Researcher: The target is a nucleotidyl transferase of the AbiEii/AbiGii toxin family, from Enterobacterales: MVIPIRWSCVKTLNEVMCDKLVSLVATTKYIRYRDLWDLPWLIQQNATYDIDLIRKKIQDYRIPNYDDLLAQRIQSIDRVVGDGSFSAEMRRFLPQAVFDRTLGREAFSQYLSSELKALLSALQQALKGEGGKVPFVM

The starting binder is a nanobody, numbered sequentially along its chain: QVQLQESGGGLVQPGGSLRLSCAASGFTFDIYIMRWYRQAPGEEREFVAFINDFFETINYADSVKGRFTISRDNGKNTLYLQMNSLKPEDTAVYFCVAKDSAGRTSWGQGTQVTVSS

Modeller: All structures here are computed, and every binding outcome is a prediction from them, not a measurement.

Researcher: Binder Phe29 in CDR1 has no steady contact, and the backbone of Gly103 in CDR3 hydrogen-bonds to target Ser114. Does p.Phe29Asn + p.Gly103Leu attach better?

Modeller: Yes, it is predicted to, and becomes the working design. Asn29 makes no steady contact either, while Leu103 rests against target Gln110. That added packing may outweigh the loss of binder Lys99's salt bridge to target Glu115, though neither change is isolated.

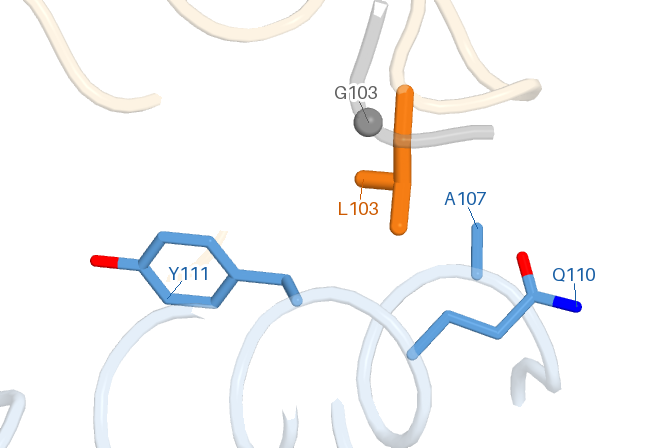
The p.Gly103Leu site near target Ala107, Gln110 and Tyr111, with the old binder overlaid on the new pose (old side chain gray, new orange, target blue). Throughout, dashed lines are the polar contacts of just the one model drawn; a bond that most other predictions lack is treated as absent in the text.

Researcher: Binder Asp30 lacks a steady partner, while Asn52 in CDR2 hydrogen-bonds to target Gln44 and Tyr111. Is binding lost with p.Asp30Glu + p.Asn52His?

Modeller: Yes, predicted binding declines. The mutant has no reliable pose, so contacts cannot tell us why.

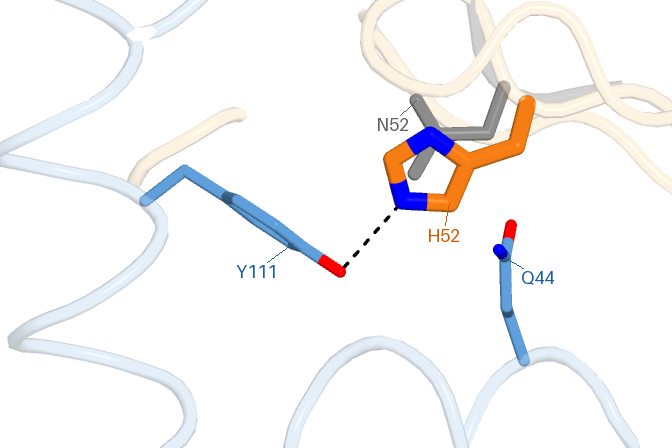
The p.Asn52His site with target Gln44 and Tyr111.

Researcher: Binder Asn59 hydrogen-bonds to target Gln44's backbone, Ser101 grazes target Ala107 and Gln110, and Leu103 leans on Gln110. Does p.Asn59Ser + p.Ser101Val + p.Leu103His bind less well than the working design?

Modeller: Yes, less well in the prediction, with no dependable pose. The shorter serine might not reach Gln44, but the three effects cannot be separated.

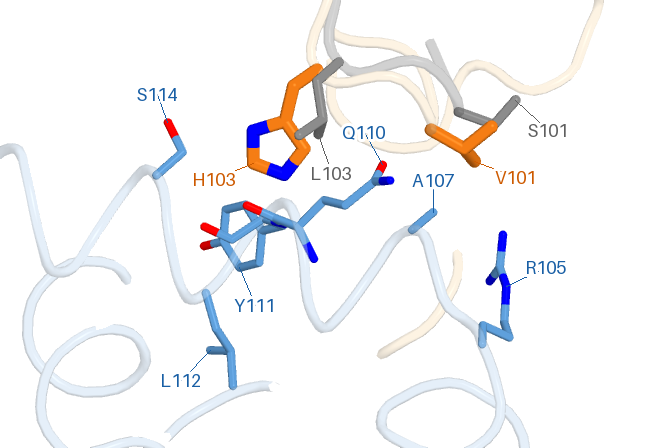
Overlaid on the earlier pose, p.Leu103His and p.Ser101Val near target Ala107, Gln110, Tyr111 and Ser114.

Researcher: In CDR2, Phe50 touches target Gln44, and Phe55 nestles among target Trp37, Pro40, Trp41, Gln44, Phe108 and Tyr111. Binder Leu103 still meets Gln110. Does p.Phe50His + p.Phe55Leu + p.Leu103Ala attach better?

Modeller: No, it is predicted to attach far less well, and its placement is uncertain. Leucine may fill that aromatic pocket poorly, although the other changes could contribute.

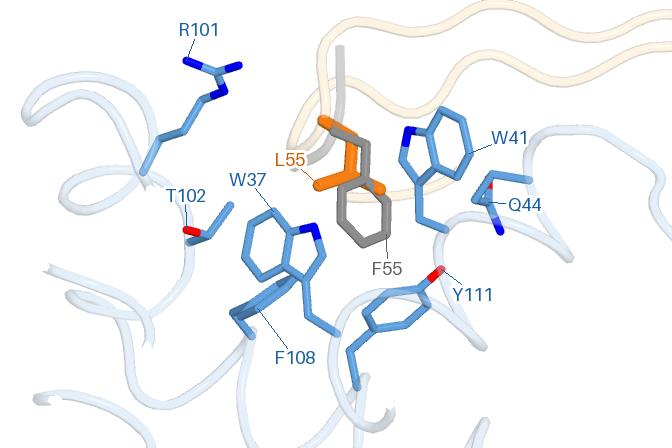
Overlaid on the earlier pose, p.Phe55Leu among target Trp37, Trp41, Gln44, Phe108 and Tyr111.

Researcher: Binder Ile33 lies against target Tyr111, Asn59 contacts target Gln44 and Asn46, and Lys99 just brushes target Ser114. Is binding lost with p.Ile33Leu + p.Asn59His + p.Lys99Arg?

Modeller: No, a gain is predicted, making this the working design. Leu33 stays on Tyr111. His59 keeps the Gln44 backbone bond and adds hydrogen bonds to the Gln44 and Asn46 side chains. Arg99 packs against target Met138 and bonds to its backbone. Both larger polar side chains plausibly reach partners more easily.

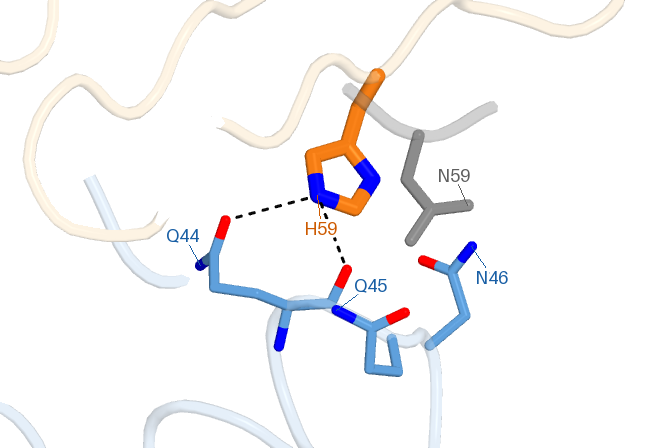
The p.Asn59His site with target Gln44, Gln45 and Asn46.

Researcher: Binder Asn52 still bridges target Gln44 and Tyr111, and Leu103 now touches target Gln110 and Tyr111. Does p.Asn52His + p.Leu103Phe bind less well?

Modeller: Yes, far less well by prediction. Two added rings might crowd Tyr111, but without a trustworthy pose that is conjecture.

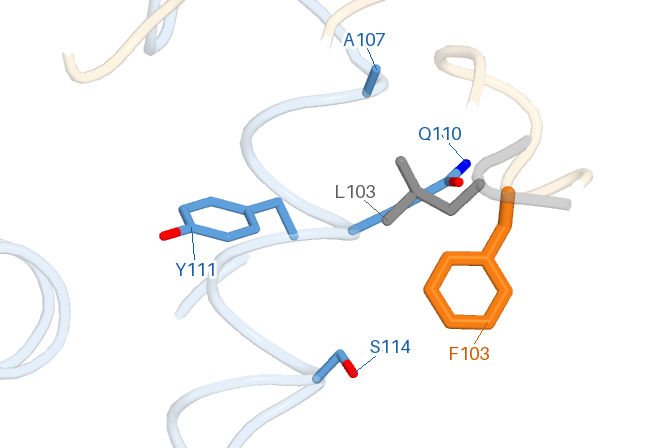
Overlaid on the earlier pose, p.Leu103Phe near target Ala107, Gln110, Tyr111 and Ser114.

Researcher: Binder Leu33 rests on target Tyr111, Thr57 packs against and hydrogen-bonds to target Gln44, and Ala102 skims target Gln110. Does p.Leu33Phe + p.Thr57Ser + p.Ala102Ser attach better?

Modeller: No, computed attachment is much weaker, with no convincing pose. Phenylalanine may be too bulky beside Tyr111, or serine may lose the packing of threonine's methyl group.

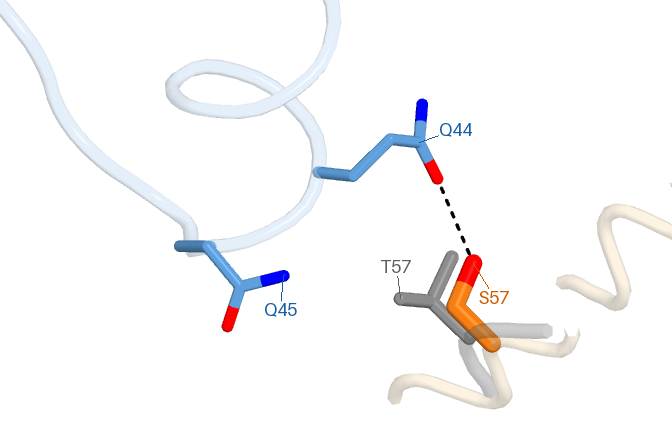
The p.Thr57Ser site with target Gln44 and Gln45.

Researcher: Binder Leu33 and Leu103 both touch target Tyr111, and Arg35 lies against target Met138. Is binding lost with p.Leu33Ile + p.Arg35Lys + p.Leu103Phe?

Modeller: Yes, it is expected to decline. Ile33 keeps Tyr111 and Phe103 moves to target Ser114, but both Lys35 and binder Arg99 lose Met138. That may cost more than a new salt bridge from binder Asp30 to target Arg105 returns.

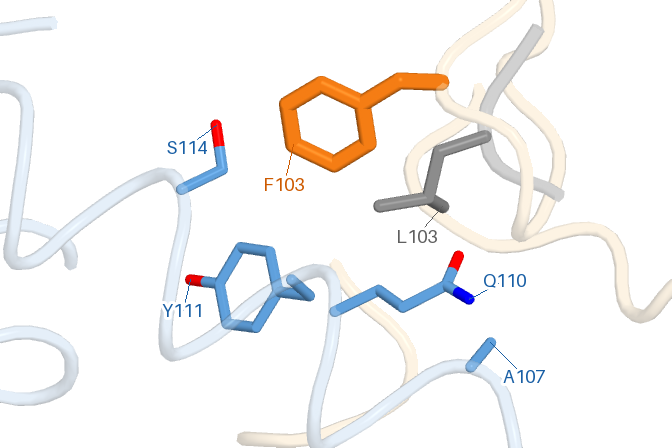
The p.Leu103Phe site with target Ala107, Gln110, Tyr111 and Ser114.

Researcher: Binder His59 bonds to target Gln44 and Asn46, and Arg99 to target Met138's backbone. Does the reversal p.His59Asn + p.Arg99Lys bind less well?

Modeller: Yes, less well in the model. Asn59 hardly reaches its partners, and Lys99 touches Met138 without the hydrogen bond. Since Leu33 remains, this pair probably contributed to the earlier gain.

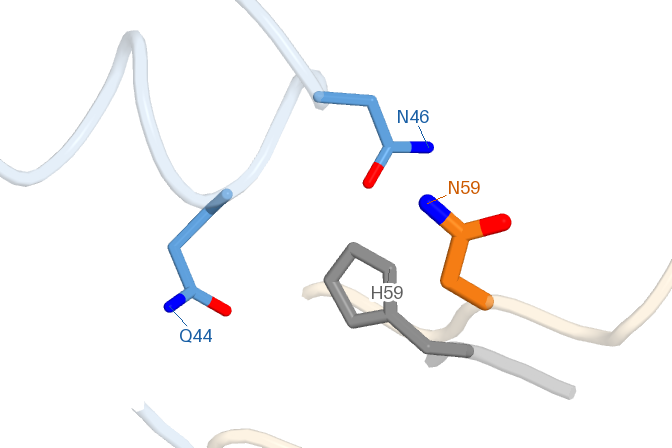
The p.His59Asn site with target Gln44 and Asn46.

Researcher: Binder Leu33 and Leu103 contact target Tyr111, while Asp53 in CDR2 grazes target Arg101. Does p.Leu33Phe + p.Asp53Asn + p.Leu103Phe attach better?

Modeller: No, predicted attachment falls sharply, and no pose is credible. Phe33 again accompanies a large drop, but removing a negative charge near the target's arginines could also hurt.

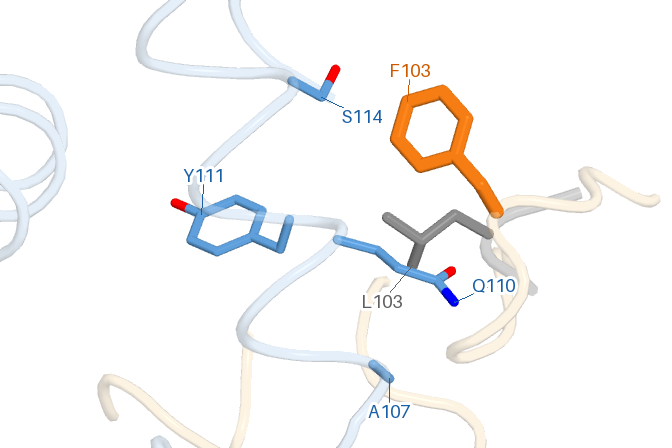
Overlaid on the earlier pose, p.Leu103Phe beside target Ala107, Gln110, Tyr111 and Ser114.

Researcher: Binder Glu56 forms a salt bridge with target Arg101, Asn52 bonds to target Gln44 and Tyr111, and Leu103 covers target Gln110 and Tyr111. Is binding lost with p.Asn52His + p.Glu56Gly + p.Leu103Gly?

Modeller: Yes, a steep decline is predicted. The pose is unresolved, but glycines cannot supply that salt bridge or side-chain packing, and may loosen both loops.

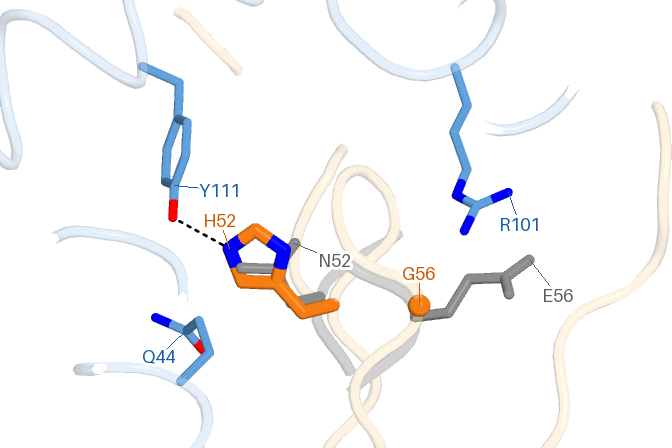
The p.Asn52His and p.Glu56Gly sites with target Gln44, Arg101 and Tyr111.

Researcher: Binder His59 engages target Gln44 and Asn46, while Ala102 only brushes target Gln110. Does p.His59Asn + p.Ala102Gly bind less well?

Modeller: Yes, weaker binding is predicted. Asn59 bonds to Asn46 and the Gln44 backbone, and Gly102 has no steady contact. Both position 59 and binder Thr57 lose their bonds to the Gln44 side chain, and binder Arg99 trades its Met138 bond for target Ser114. The thinner network around Gln44 may be responsible.

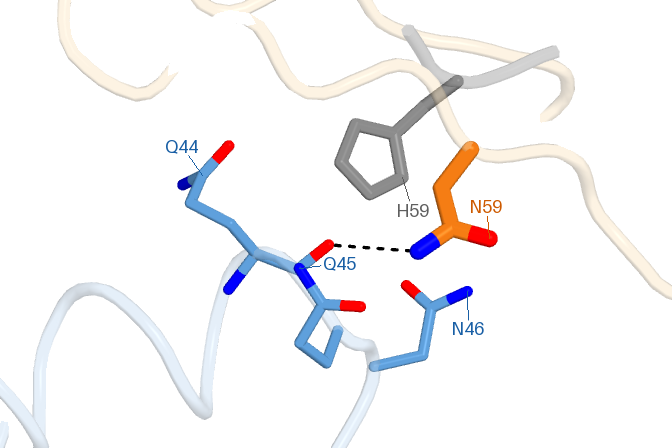
The p.His59Asn site beside target Gln44, Gln45 and Asn46.

Researcher: Binder Leu33 and Leu103 pack against target Tyr111, and Glu56 pairs with target Arg101. Does p.Leu33Ile + p.Glu56Gly + p.Leu103Gly attach better?

Modeller: No, it is modelled to attach less well. Ile33 holds Tyr111, but Gly56 scarcely meets Arg101 and Gly103 only grazes target Ser114. Binder Arg99 gains a salt bridge to target Glu115, apparently too little to offset the missing side chains and fewer bonds to target Gln44.

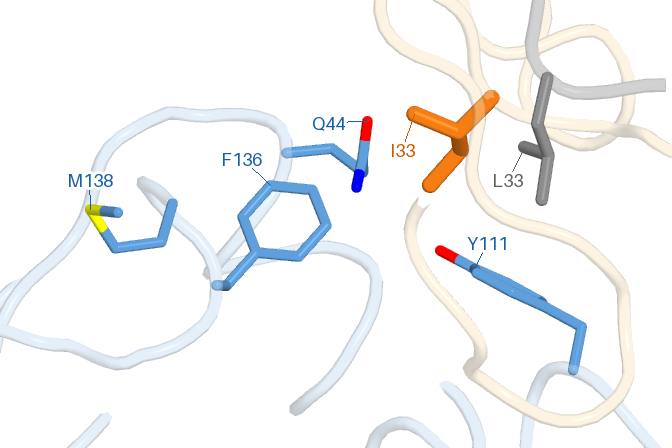
The p.Leu33Ile site with target Gln44, Tyr111, Phe136 and Met138.

Researcher: Binder Arg35 rests on target Met138, and Ser101 lightly touches target Ala107 and Gln110. Is binding lost with p.Arg35Ser + p.Ser101Asn?

Modeller: Yes, computed binding declines. Asn101 hydrogen-bonds to Gln110 and to the backbones of Ala107 and target Tyr111. However, Ser35 loses Met138, binder Leu33 leaves Tyr111, and binder Thr57 loses its bond to target Gln44. Those losses may outweigh the new bonds, whose polar groups must also shed water.

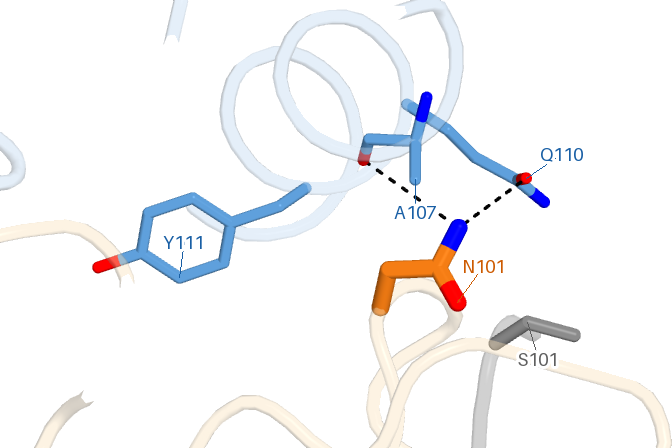
The p.Ser101Asn site with target Ala107, Gln110 and Tyr111, the old binder overlaid on the new pose.

Researcher: Binder Asp30 has no steady partner, Asn52 bonds to target Gln44 and Tyr111, and Ser101 skims target Ala107 and Gln110. Does p.Asp30Glu + p.Asn52His + p.Ser101Val bind less well?

Modeller: No, it is predicted to bind better and becomes the working design. The longer Glu30 reaches target Arg105 for a salt bridge and touches Ala107. His52 packs against Gln44 and Tyr111, keeping the Tyr111 hydrogen bond. Val101 covers Ala107, Gln110 and Tyr111, while its backbone bonds to target Ser114.

Each change appeared earlier in a weaker mutant, so context seems to matter. Valine's nonpolar packing may settle CDR3 in a way that accommodates the other two, but no mutant isolates this.

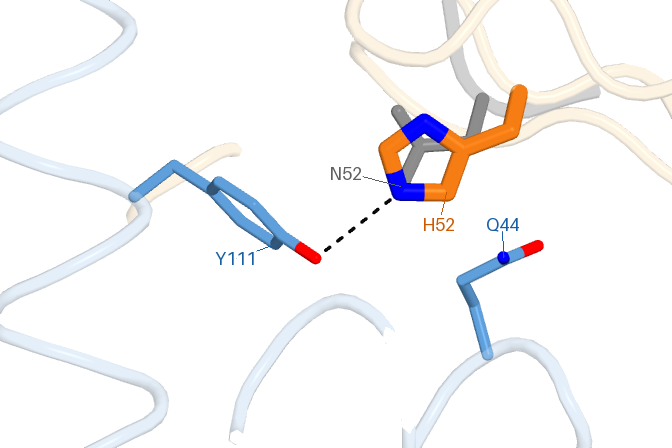
The p.Asn52His site between target Gln44 and Tyr111.

Researcher: Which design is best overall?

Modeller: This last one, predicted to bind far better than the start, with a moderately confident interface: QVQLQESGGGLVQPGGSLRLSCAASGFTNEIYLMRWYRQAPGEEREFVAFIHDFFETIHYADSVKGRFTISRDNGKNTLYLQMNSLKPEDTAVYFCVARDVALRTSWGQGTQVTVSS

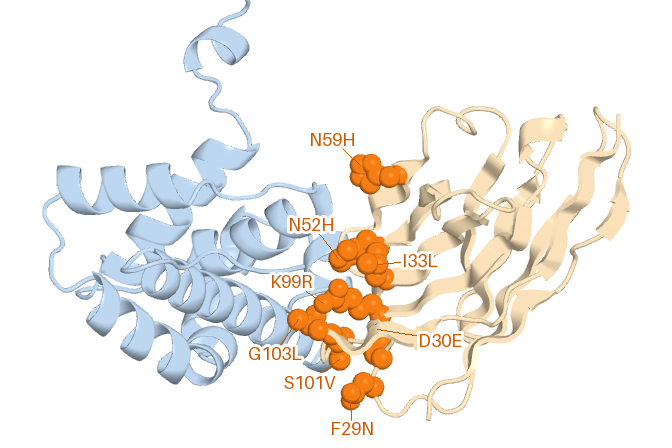
The final complex, target pale blue and binder pale orange, with side chains that differ from the start as orange spheres.

Researcher: What does this target want from a binder?

Modeller: The predictions favor an aromatic core on its helices: binder Phe55 in the pocket lined by target Trp37, Trp41, Phe108 and Tyr111, with Phe54, Tyr32 and His52 also against Tyr111. Around it, they favor acidic binder residues, Glu30 and Asp53 facing target Arg105 and Glu56 facing target Arg101, plus Thr57 hydrogen-bonding to target Gln44. In CDR3, aliphatic Val101 and Leu103 suit the stretch from target Ala107 to Glu115. Binder His59 and Arg99 appear helpful earlier, though neither is a main final contact.

The predictions discourage phenylalanine at binder position 33 or 103, shrinking Phe55 or Arg35, returning position 59 to asparagine, and glycine at 56 and 103. Because every mutant combines changes, these preferences remain inferences.